# Reviewing antibody swaps against the fructose-specific EIIA component

The target is the fructose-specific EIIA component of the Bacillus subtilis phosphotransferase system (PTS), which couples sugar uptake to phosphorylation.

Target sequence: MISVIISGHGDFPIALKESSGMIFGEENNLIAVPFFKGEGIQTLQEKYHQALKDIPEEHEVLFLVDIFGGTPYNAAASFIAEDQRMDMAAGVNLPILLEVLSLREHLALKDLLNNLKAMSQQSFQVCSEHLEKVKTANQDTREDEL

Starting antibody Fv: VH: QVQLQESGPGLVKPSETLSLTCTVSGFSNFRHNMHWVRQAPGKGLEWLGVIRSDGDSLYNTPFTSRLTISVDTSKNQFSLKLSSVTAADTAVYYCARHNWTYLDHWGQGTLVTVSS VL: EIVLTQSPDFQSVTPKEKVTITCRASQSSSYNMHWYQQKPDQSPKLLIKHTDDLASGIPSRFSGSGSGTDFTLTINSLEAEDAATYYCQQQYNLRATFGQGTKLEIK

The predicted pose of the binder on its target:
């Protein structure tokens, strides 16, 4: 089983967790840890330590952070360096979080992360590009019928 | 229940290789880093090294030329080999399970005496 | 390389007294301190993790505190079974470091 820590600047992790609750339902072992203005990396690391105290001993831990290389990322990287049962993905959004919640009951952390990498392109879509694909497919179908 | 059990010969001759095995049970995967720690009679704890389940290892500096730690996940075992031993290597040897930055489970320990 | 220095090395103590053991790291870091209890002829046992978090099954008379370079283990009302050697420990970049130990004996 995988416990999840969402972190990022300001209320981002709190809001993302709340939004996931609207769609997926309330989940255990899903902890939001915000990084606020005026805090340093050491304060955030202490917040991560406190969050980890409540996580079941045999769980793997996945950090989901907002920005690659930012303070939430760098703070979590120090934990991952010390324990192979922890890992992290940066650039989390609601589709990615929902995918994690769906898959974490069935996959070990390494396999979950491989699935997320494979699906990351699908979490970002451009409406006009999708509409053009639909238009082209419909034109090709009509031309073949004629 | 997590259990760790060290095994190996209790007596090793000087200049030979000390070889120990730690057998692990009580959890479903071996993703924990595993440590070896020793304690000479009447002395404190001395960290020897750590190994990841993928086989990547790190040794305490005085031991880097003599120490090999390995893992066999198919047998639920890791091993310690210390070459060119002397009487100074006489100690109780422990294996211990890593959790975050602390060692949450320890084996019973096995005494290895280096003597002619 | 972090060096952990405990104080005192040895203490003879009376039951029901408060005991304080200190551990000083040679470098300031953000990493927490862990404590182990080792009774005679036994393996070490995790006592306190993350500076102040009691391990499972450890009596509430044990407590930990500290930050930076200075950490403390406290036994509020010593019991006879607490006669043991106590070790502090930190880890940094997978390397574990132990203090030299503090032996407590009952008067």
């Amino acid at each position: 089983m995988i416990s999840v820590i969402i972190s990022g600047h300001g209320d981002f992790p709190i809001a993302l967790k709340e939004s996931s609750g609207m769609i997926f339902g309330e989940e255990n072992n899903l902890i939001a840890v915000p990084f606020f203005k005026g805090e340093g990396i050491q304060t955030l690391q202490e917040k991560y330590h406190q969050a980890l105290k409540d996580i079941p001993e045999e769980h793997e831990v996945l950090f989901l952070v907002d920005i690659f290389g930012g303070t939430p990322y760098n703070a979590a990287a120090s934990f991952i360096a010390e324990d192979q049962r922890m890992d992290m993905a940066a650039g989390v959004n609601l589709p990615i979080l929902l995918e994690v919640l769906s898959l974490r009951e069935h996959l070990a952390l390494k396999d979950l992360l491989n699935n997320l990498k494979a699906m990351s392109q699908q979490s970002f879509q451009v409406c006009s590009e999708h509409l053009e694909k639909v238009k082209t497919a419909n034109q090709d179908t009509r031309e073949d019928e004629l | 229940q997590v259990q760790l059990q060290e095994s190996g010969p209790g007596l090793v001759k000087p200049s030979e290789t000390l070889s120990l095995t730690c057998t692990v049970s009580g959890f479903s995967n071996f993703r924990h880093n595993m440590h070896w720690v020793r304690q000479a009679p009447g002395k404190g704890l001395e960290w020897l090294g750590v190994i990841r389940s993928d086989g990547d290892s790190l040794y305490n500096t005085p031991f880097t030329s003599r120490l090999t730690i390995s893992v066999d996940t198919s047998k639920n075992q890791f091993s310690l080999k210390l070459s060119s031993v002397t009487a100074a290597d006489t100690a109780v040897y422990y294996c211990a399970r890593h959790n975050w930055t602390y060692l949450d489970h320890w084996g019973q320990g096995t005494l290895v005496t280096v003597s002619s | 390389e972090i060096v952990l220095t405990q104080s005192p090395d040895f203490q003879s103590v009376t039951p029901k007294e408060k005991v304080t053991i200190t551990c000083r790291a040679s470098q300031s870091s953000s990493y927490n301190m862990h404590w182990y209890q080792q009774k005679p002829d036994q393996s070490p046992k995790l006592l306190i993790k993350h500076t102040d978090d009691l391990a499972s099954g450890i009596p509430s008379r044990f407590s930990g505190s500290g930050s930076g370079t200075d950490f403390t283990l406290t036994i509020n009302s010593l019991e006879a079974e607490d006669a043991a050697t106590y070790y502090c420990q930190q880890q940094y970049n997978l390397r574990a470091t132990f203090g030299q130990g503090t032996k407590l004996e009952i008067k």

The site includes two helical stretches, Q45 to K53 and S78 to E82, the loops that follow them, and strand residues V61 and M86. It mixes acidic side chains such as E57, E82 and D83 with basic K53 and R85 and nonpolar L52 and F79.

Binder residues are marked HC (heavy chain) or LC (light chain), and unmarked residues belong to the target. Numbering is sequential along each chain. Structures and effects alike come from comparing computed interfaces, not from measurement. Each candidate is built on and compared with the template, the best design so far.

## LC N32->S

LC N32, in CDR-L1, only grazes H49. The serine variant is expected to bind less tightly than the template.

It yields no reliable pose, and so faint an original contact does not explain the loss. The asparagine stays.

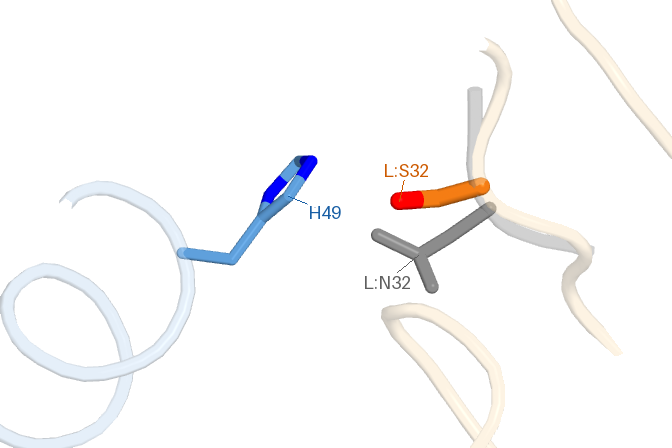
LC N32->S beside H49, with the old side chain gray, the new one orange and the target's residue blue. Throughout, dashed lines are the polar contacts of just the one model drawn; some don't hold up in repeat predictions, and the text doesn't count them.

## HC R31->E / HC W100->M

HC R31, in CDR-H1, forms a salt bridge with E60 and hydrogen bonds with Q84. HC W100, in CDR-H3, rests against L52 and M86 while its backbone bonds to D83. The predicted outcome for target engagement is a large loss.

The binder cannot be placed with confidence. A glutamate near E60 may be repelled, but the two swaps cannot be judged separately. Neither is kept.

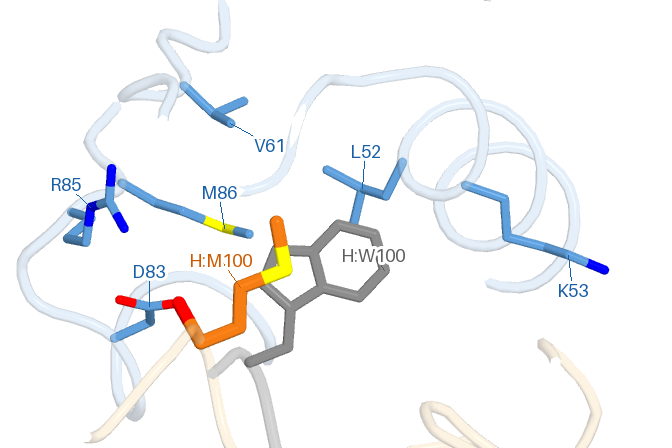
HC W100->M with target residues L52, K53, V61, D83, R85 and M86.

## LC S30->L

LC S30, in CDR-L1, hydrogen-bonds to Q45. Predicted verdict on leucine: neutral.

The new side chain lies against Q42 and Q45, and neighboring LC Y31 picks up H49. Added packing plausibly offsets the missing hydrogen bond. The template is unchanged.

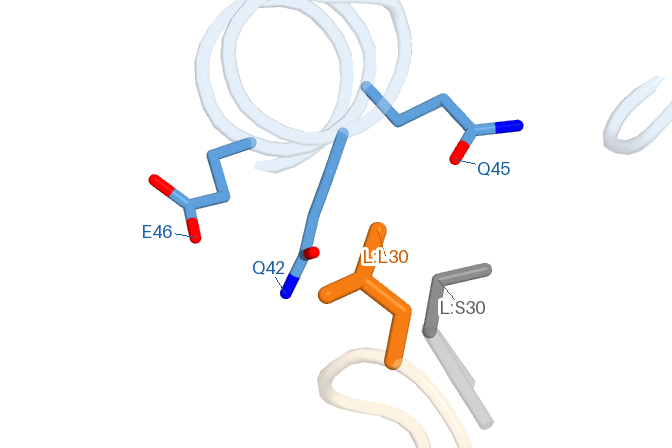
LC S30->L near target Q42, Q45 and E46.

## LC Q91->S

LC Q91, in CDR-L3, hydrogen-bonds to both the backbone and the side chain of E82. The serine variant is predicted to bind far less tightly than the template.

No dependable pose emerges. Serine is probably too short to reach both parts of E82, so the glutamine stays.

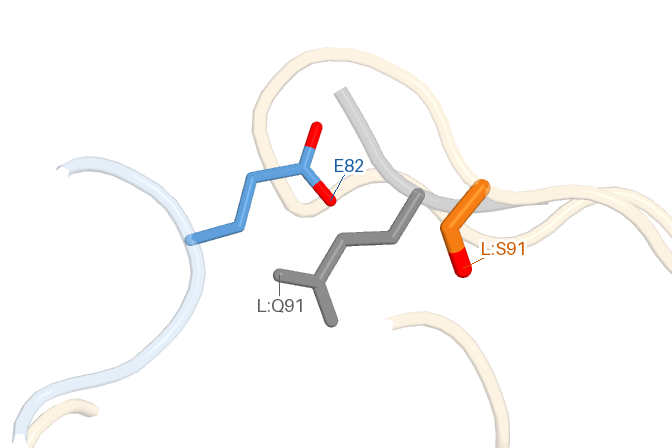
LC Q91->S with target E82.

## LC D53->Y

LC D53, in CDR-L2, sits against the target's K53. With tyrosine here, modelled engagement is essentially unchanged.

The ring also lies on K53, and LC N32, LC Y31 and LC H50 gain contacts with H49, S78 and K53, respectively. Tyrosine itself finds no new partner, which may explain the tie. The swap is not carried forward.

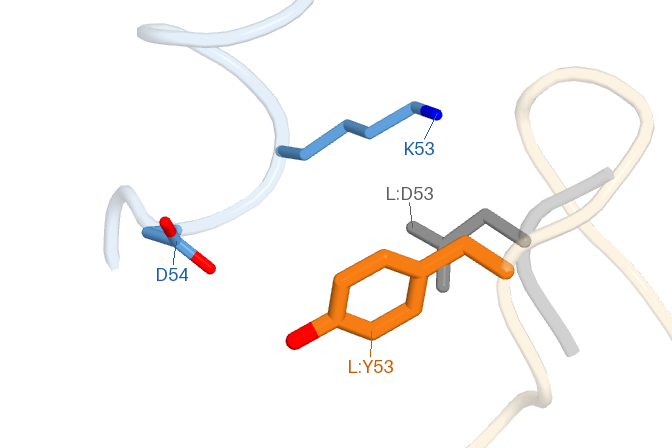
LC D53->Y beside target K53 and D54.

## HC N33->L / LC Y31->E

HC N33, in CDR-H1, touches and hydrogen-bonds to Q84. LC Y31, in CDR-L1, does the same with E82. Computed verdict on the pair: a large loss.

The pose is too uncertain to read. Leucine cannot make the side-chain hydrogen bond, and glutamate brings a like charge toward E82. Either or both could be responsible, and both are dropped.

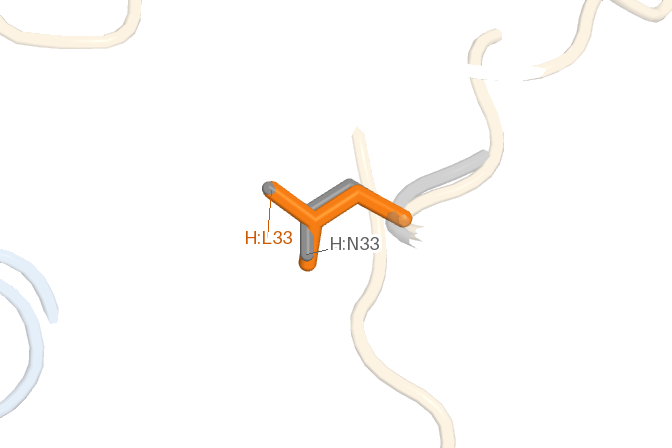
HC N33->L, with the old binder laid onto the new pose and no target residue close enough to draw.

## LC L94->M

LC L94, in CDR-L3, leans on E82 and bonds to it through its own backbone. The methionine variant is expected to bind much more weakly than the template.

There is no trustworthy pose. Methionine could make the same backbone bond, so the branched shape of leucine may be what seats this loop. Leucine is retained.

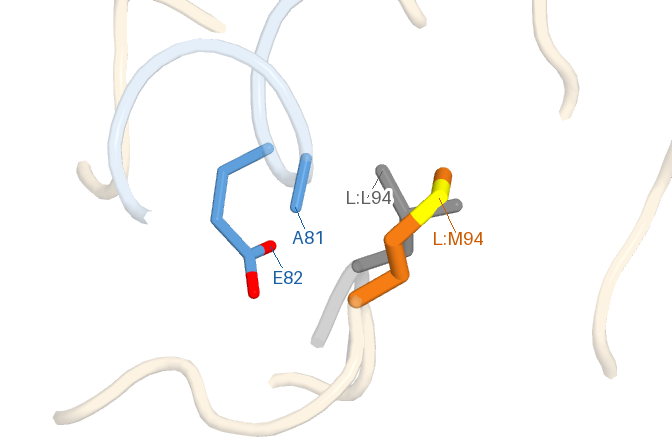
LC L94->M next to target A81 and E82.

## HC H32->Q

HC H32, in CDR-H1, lies against R85 and hydrogen-bonds to it, while its backbone bonds to Q84. With glutamine, predicted engagement falls sharply.

The resulting pose is unreliable. Glutamine can still form hydrogen bonds, which suggests that the flat histidine ring matters in this template. The swap is discarded.

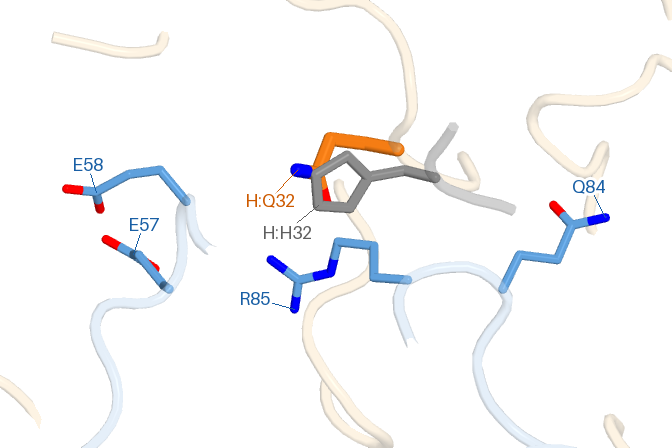
HC H32->Q among target E57, E58, Q84 and R85.

## HC R31->I / LC Y31->F

HC R31 pairs with E60 and bonds to Q84, while LC Y31 touches and hydrogen-bonds to E82. Predicted verdict on the two swaps: a gain.

HC I31 packs against E60 and R85 and keeps the backbone bond to Q84. LC F31, lacking the hydroxyl, lies against F79 as well as E82. Nearby, HC N33 adds a bond to the backbone of Q84. Nonpolar packing seems to outweigh the lost polar contacts, though neither swap can be credited alone. Both enter the template.

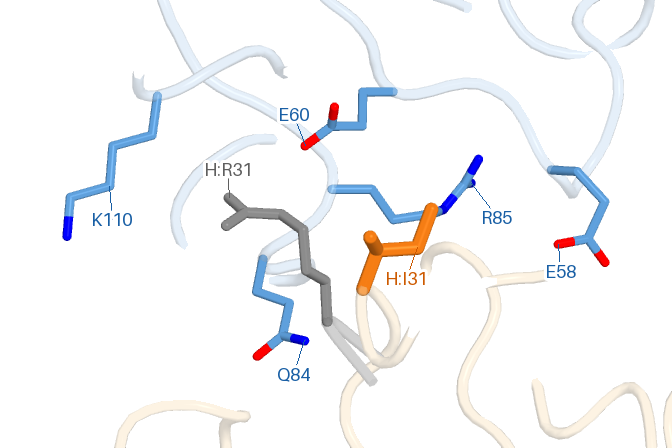
HC R31->I with target E58, E60, Q84, R85 and K110.

## LC H50->Y

In the new template, LC H50 of CDR-L2 rests on H49 and K53. The tyrosine variant is predicted to bind about as well as the template.

Tyrosine keeps both partners. Elsewhere, changes appear to cancel: HC S53 gains a bond to Q84, for example, while LC N32 loses one to H49. Histidine stays.

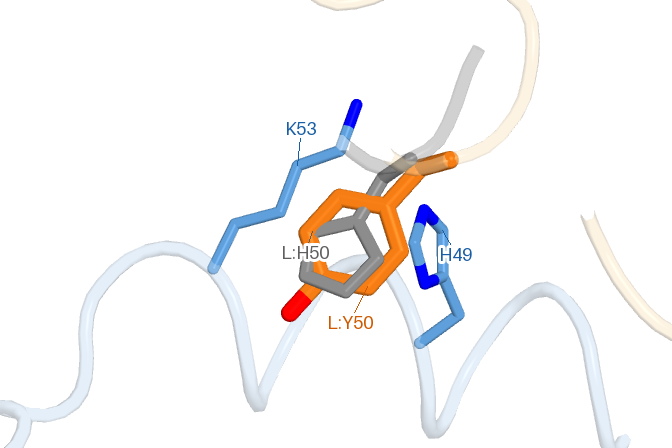
LC H50->Y beside target H49 and K53.

## LC H50->Q

This candidate replaces the same ring, lying on H49 and K53, with a flexible amide. The computed outcome for engagement is no real change.

LC Q50 hydrogen-bonds to H49, and HC W100 trades H49 and F79 for I55, V61 and R85. Together with the tyrosine result, this suggests a position that accepts either packing or hydrogen bonding. The template stands.

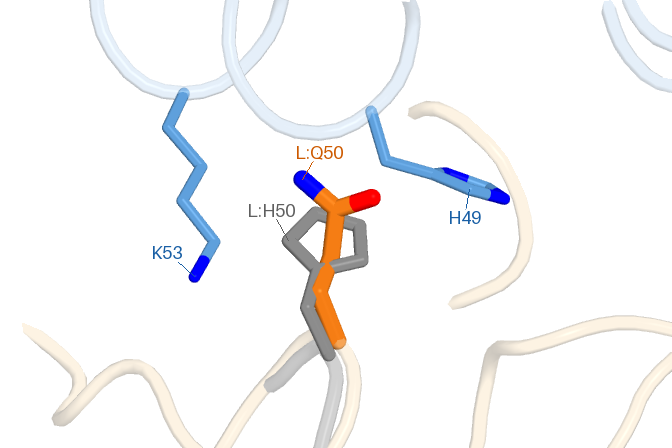
LC H50->Q with target H49 and K53.

## HC T101->H

HC T101, in CDR-H3, sits against E82. Predicted verdict on histidine: a large loss.

No credible placement results. The ring may be too bulky for the space beside E82, where light-chain residues also gather. Threonine is kept.

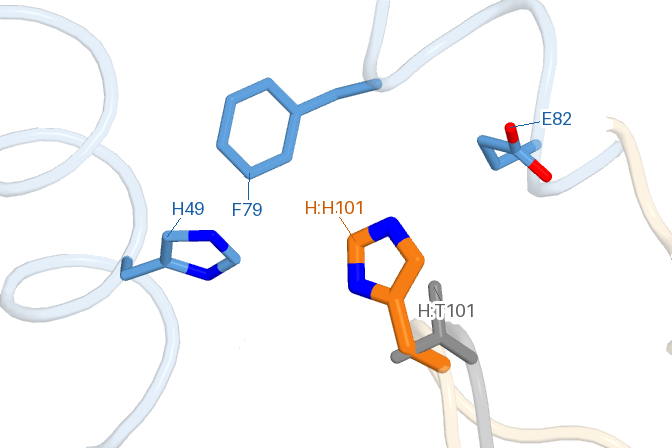
HC T101->H near target H49, F79 and E82.

## HC N99->W

HC N99, also in CDR-H3, hydrogen-bonds to R85. The tryptophan variant is expected to bind far less tightly than the template.

Its contacts cannot be read reliably. A large ring in place of a small amide probably removes the bond and crowds the loop. The swap is set aside.

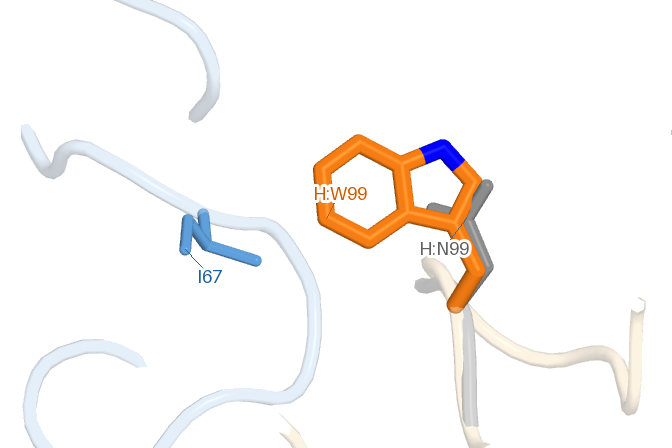
HC N99->W with target I67, the old binder laid onto the new pose.

## HC W100->R

HC W100 now packs against H49, L52, F79 and M86, with its backbone bonded to D83. With arginine, predicted engagement improves.

The pose shifts. HC R100 forms a salt bridge with D83, bonds to the backbone of H59 and touches M86, although it comes near the like charge of R85. LC F31 gains Q45, E46 and H49, while HC H32 and HC N33 give up some contacts around Q84 and R85. The new charge pair and the light-chain packing likely outweigh these costs. Arginine joins the template.

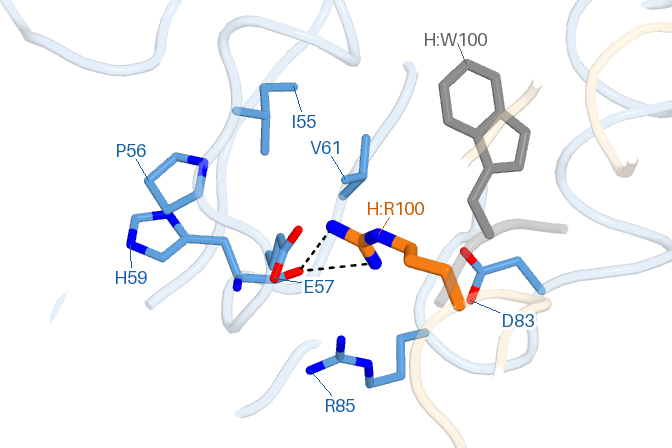
HC W100->R among target I55, P56, E57, H59, V61, D83 and R85.

## HC T101->H alongside HC R100

HC T101 still touches E82 in the shifted pose, and histidine is now tried next to the arginine. Computed verdict: a large loss.

Again no pose is dependable. The same result on both templates supports the idea that room beside E82 is limited. Threonine remains.

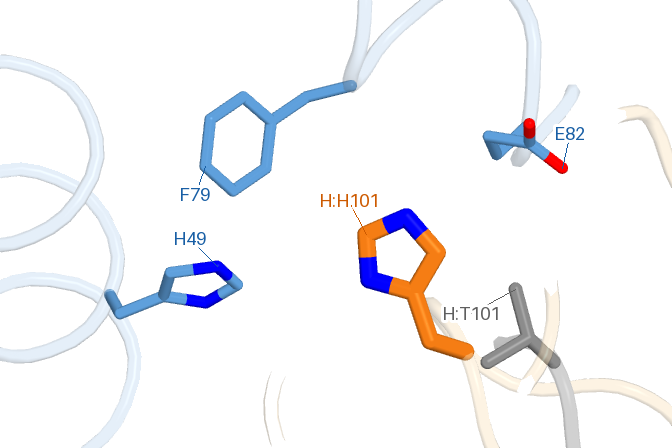
HC T101->H with target H49, F79 and E82.

## LC D53->W

LC D53 lies against the target's K53 in the current template. The tryptophan variant is predicted to bind more tightly than that template.

LC W53 spreads across H49, L52 and K53 and hydrogen-bonds to H49. The bond from HC N99 to R85 and the salt bridge from LC D52 to K53 disappear. The larger indole and its NH may reach partners that tyrosine does not, although tyrosine is tested only on the starting template. The swap is kept.

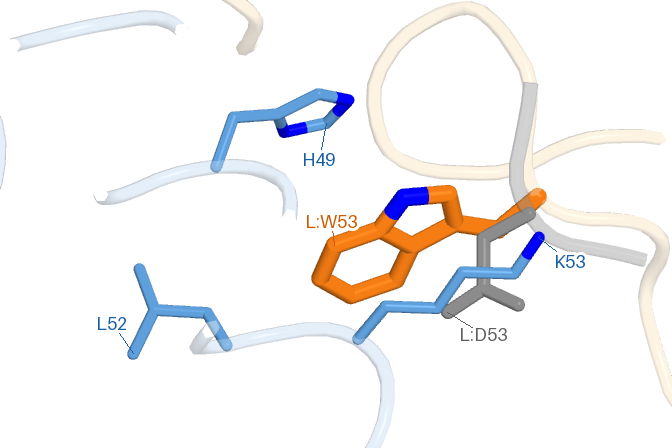
LC D53->W with target H49, L52 and K53.

## HC R31->I / HC W100->R / LC Y31->F / LC D53->W

The best design overall carries these four swaps. It is predicted to bind far better than the start, with moderate confidence in the modelled interface.

Final sequence: VH: QVQLQESGPGLVKPSETLSLTCTVSGFSNFIHNMHWVRQAPGKGLEWLGVIRSDGDSLYNTPFTSRLTISVDTSKNQFSLKLSSVTAADTAVYYCARHNRTYLDHWGQGTLVTVSS VL: EIVLTQSPDFQSVTPKEKVTITCRASQSSSFNMHWYQQKPDQSPKLLIKHTDWLASGIPSRFSGSGSGTDFTLTINSLEAEDAATYYCQQQYNLRATFGQGTKLEIK

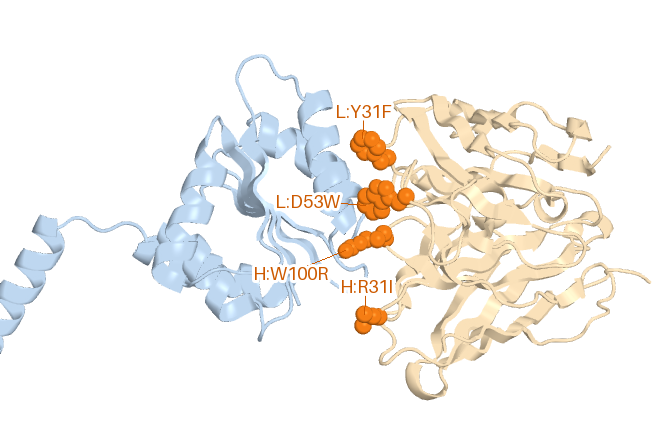
The whole final complex, with the target pale blue, the binder pale orange and side chains that differ from the start as orange spheres.

## What this target wants from a binder

The predictions favor a close fit around E82: glutamine at LC 91 for hydrogen bonds, backbone bonds from LC N93 and LC L94, and packing from LC L94 and compact HC T101. Along the helix bearing H49, they favor aromatic side chains. LC W53 covers H49, L52 and K53, and LC F31 spans Q45, E46, H49 and nearby F79. The phenylalanine is supported only as a pair with HC I31.

The target's loops appear to suit polar partners. HC R100 meets D83 and the backbone of H59, and HC N33 bonds to Q84. E57 takes hydrogen bonds from HC N99 and HC Y102 and a salt bridge from framework residue LC K49. Like charges remain between HC D104 and E57, and between HC R100 and R85, at unknown cost.

LC 30 and LC 50 tolerate the swaps tried, without predicted benefit. The predictions disfavor bulky rings at HC 99 or HC 101, serine at LC 32 or LC 91, and even the mild-looking LC L94->M and HC H32->Q. Glutamate facing E60 or E82 is also suspect, though that evidence comes only from paired swaps.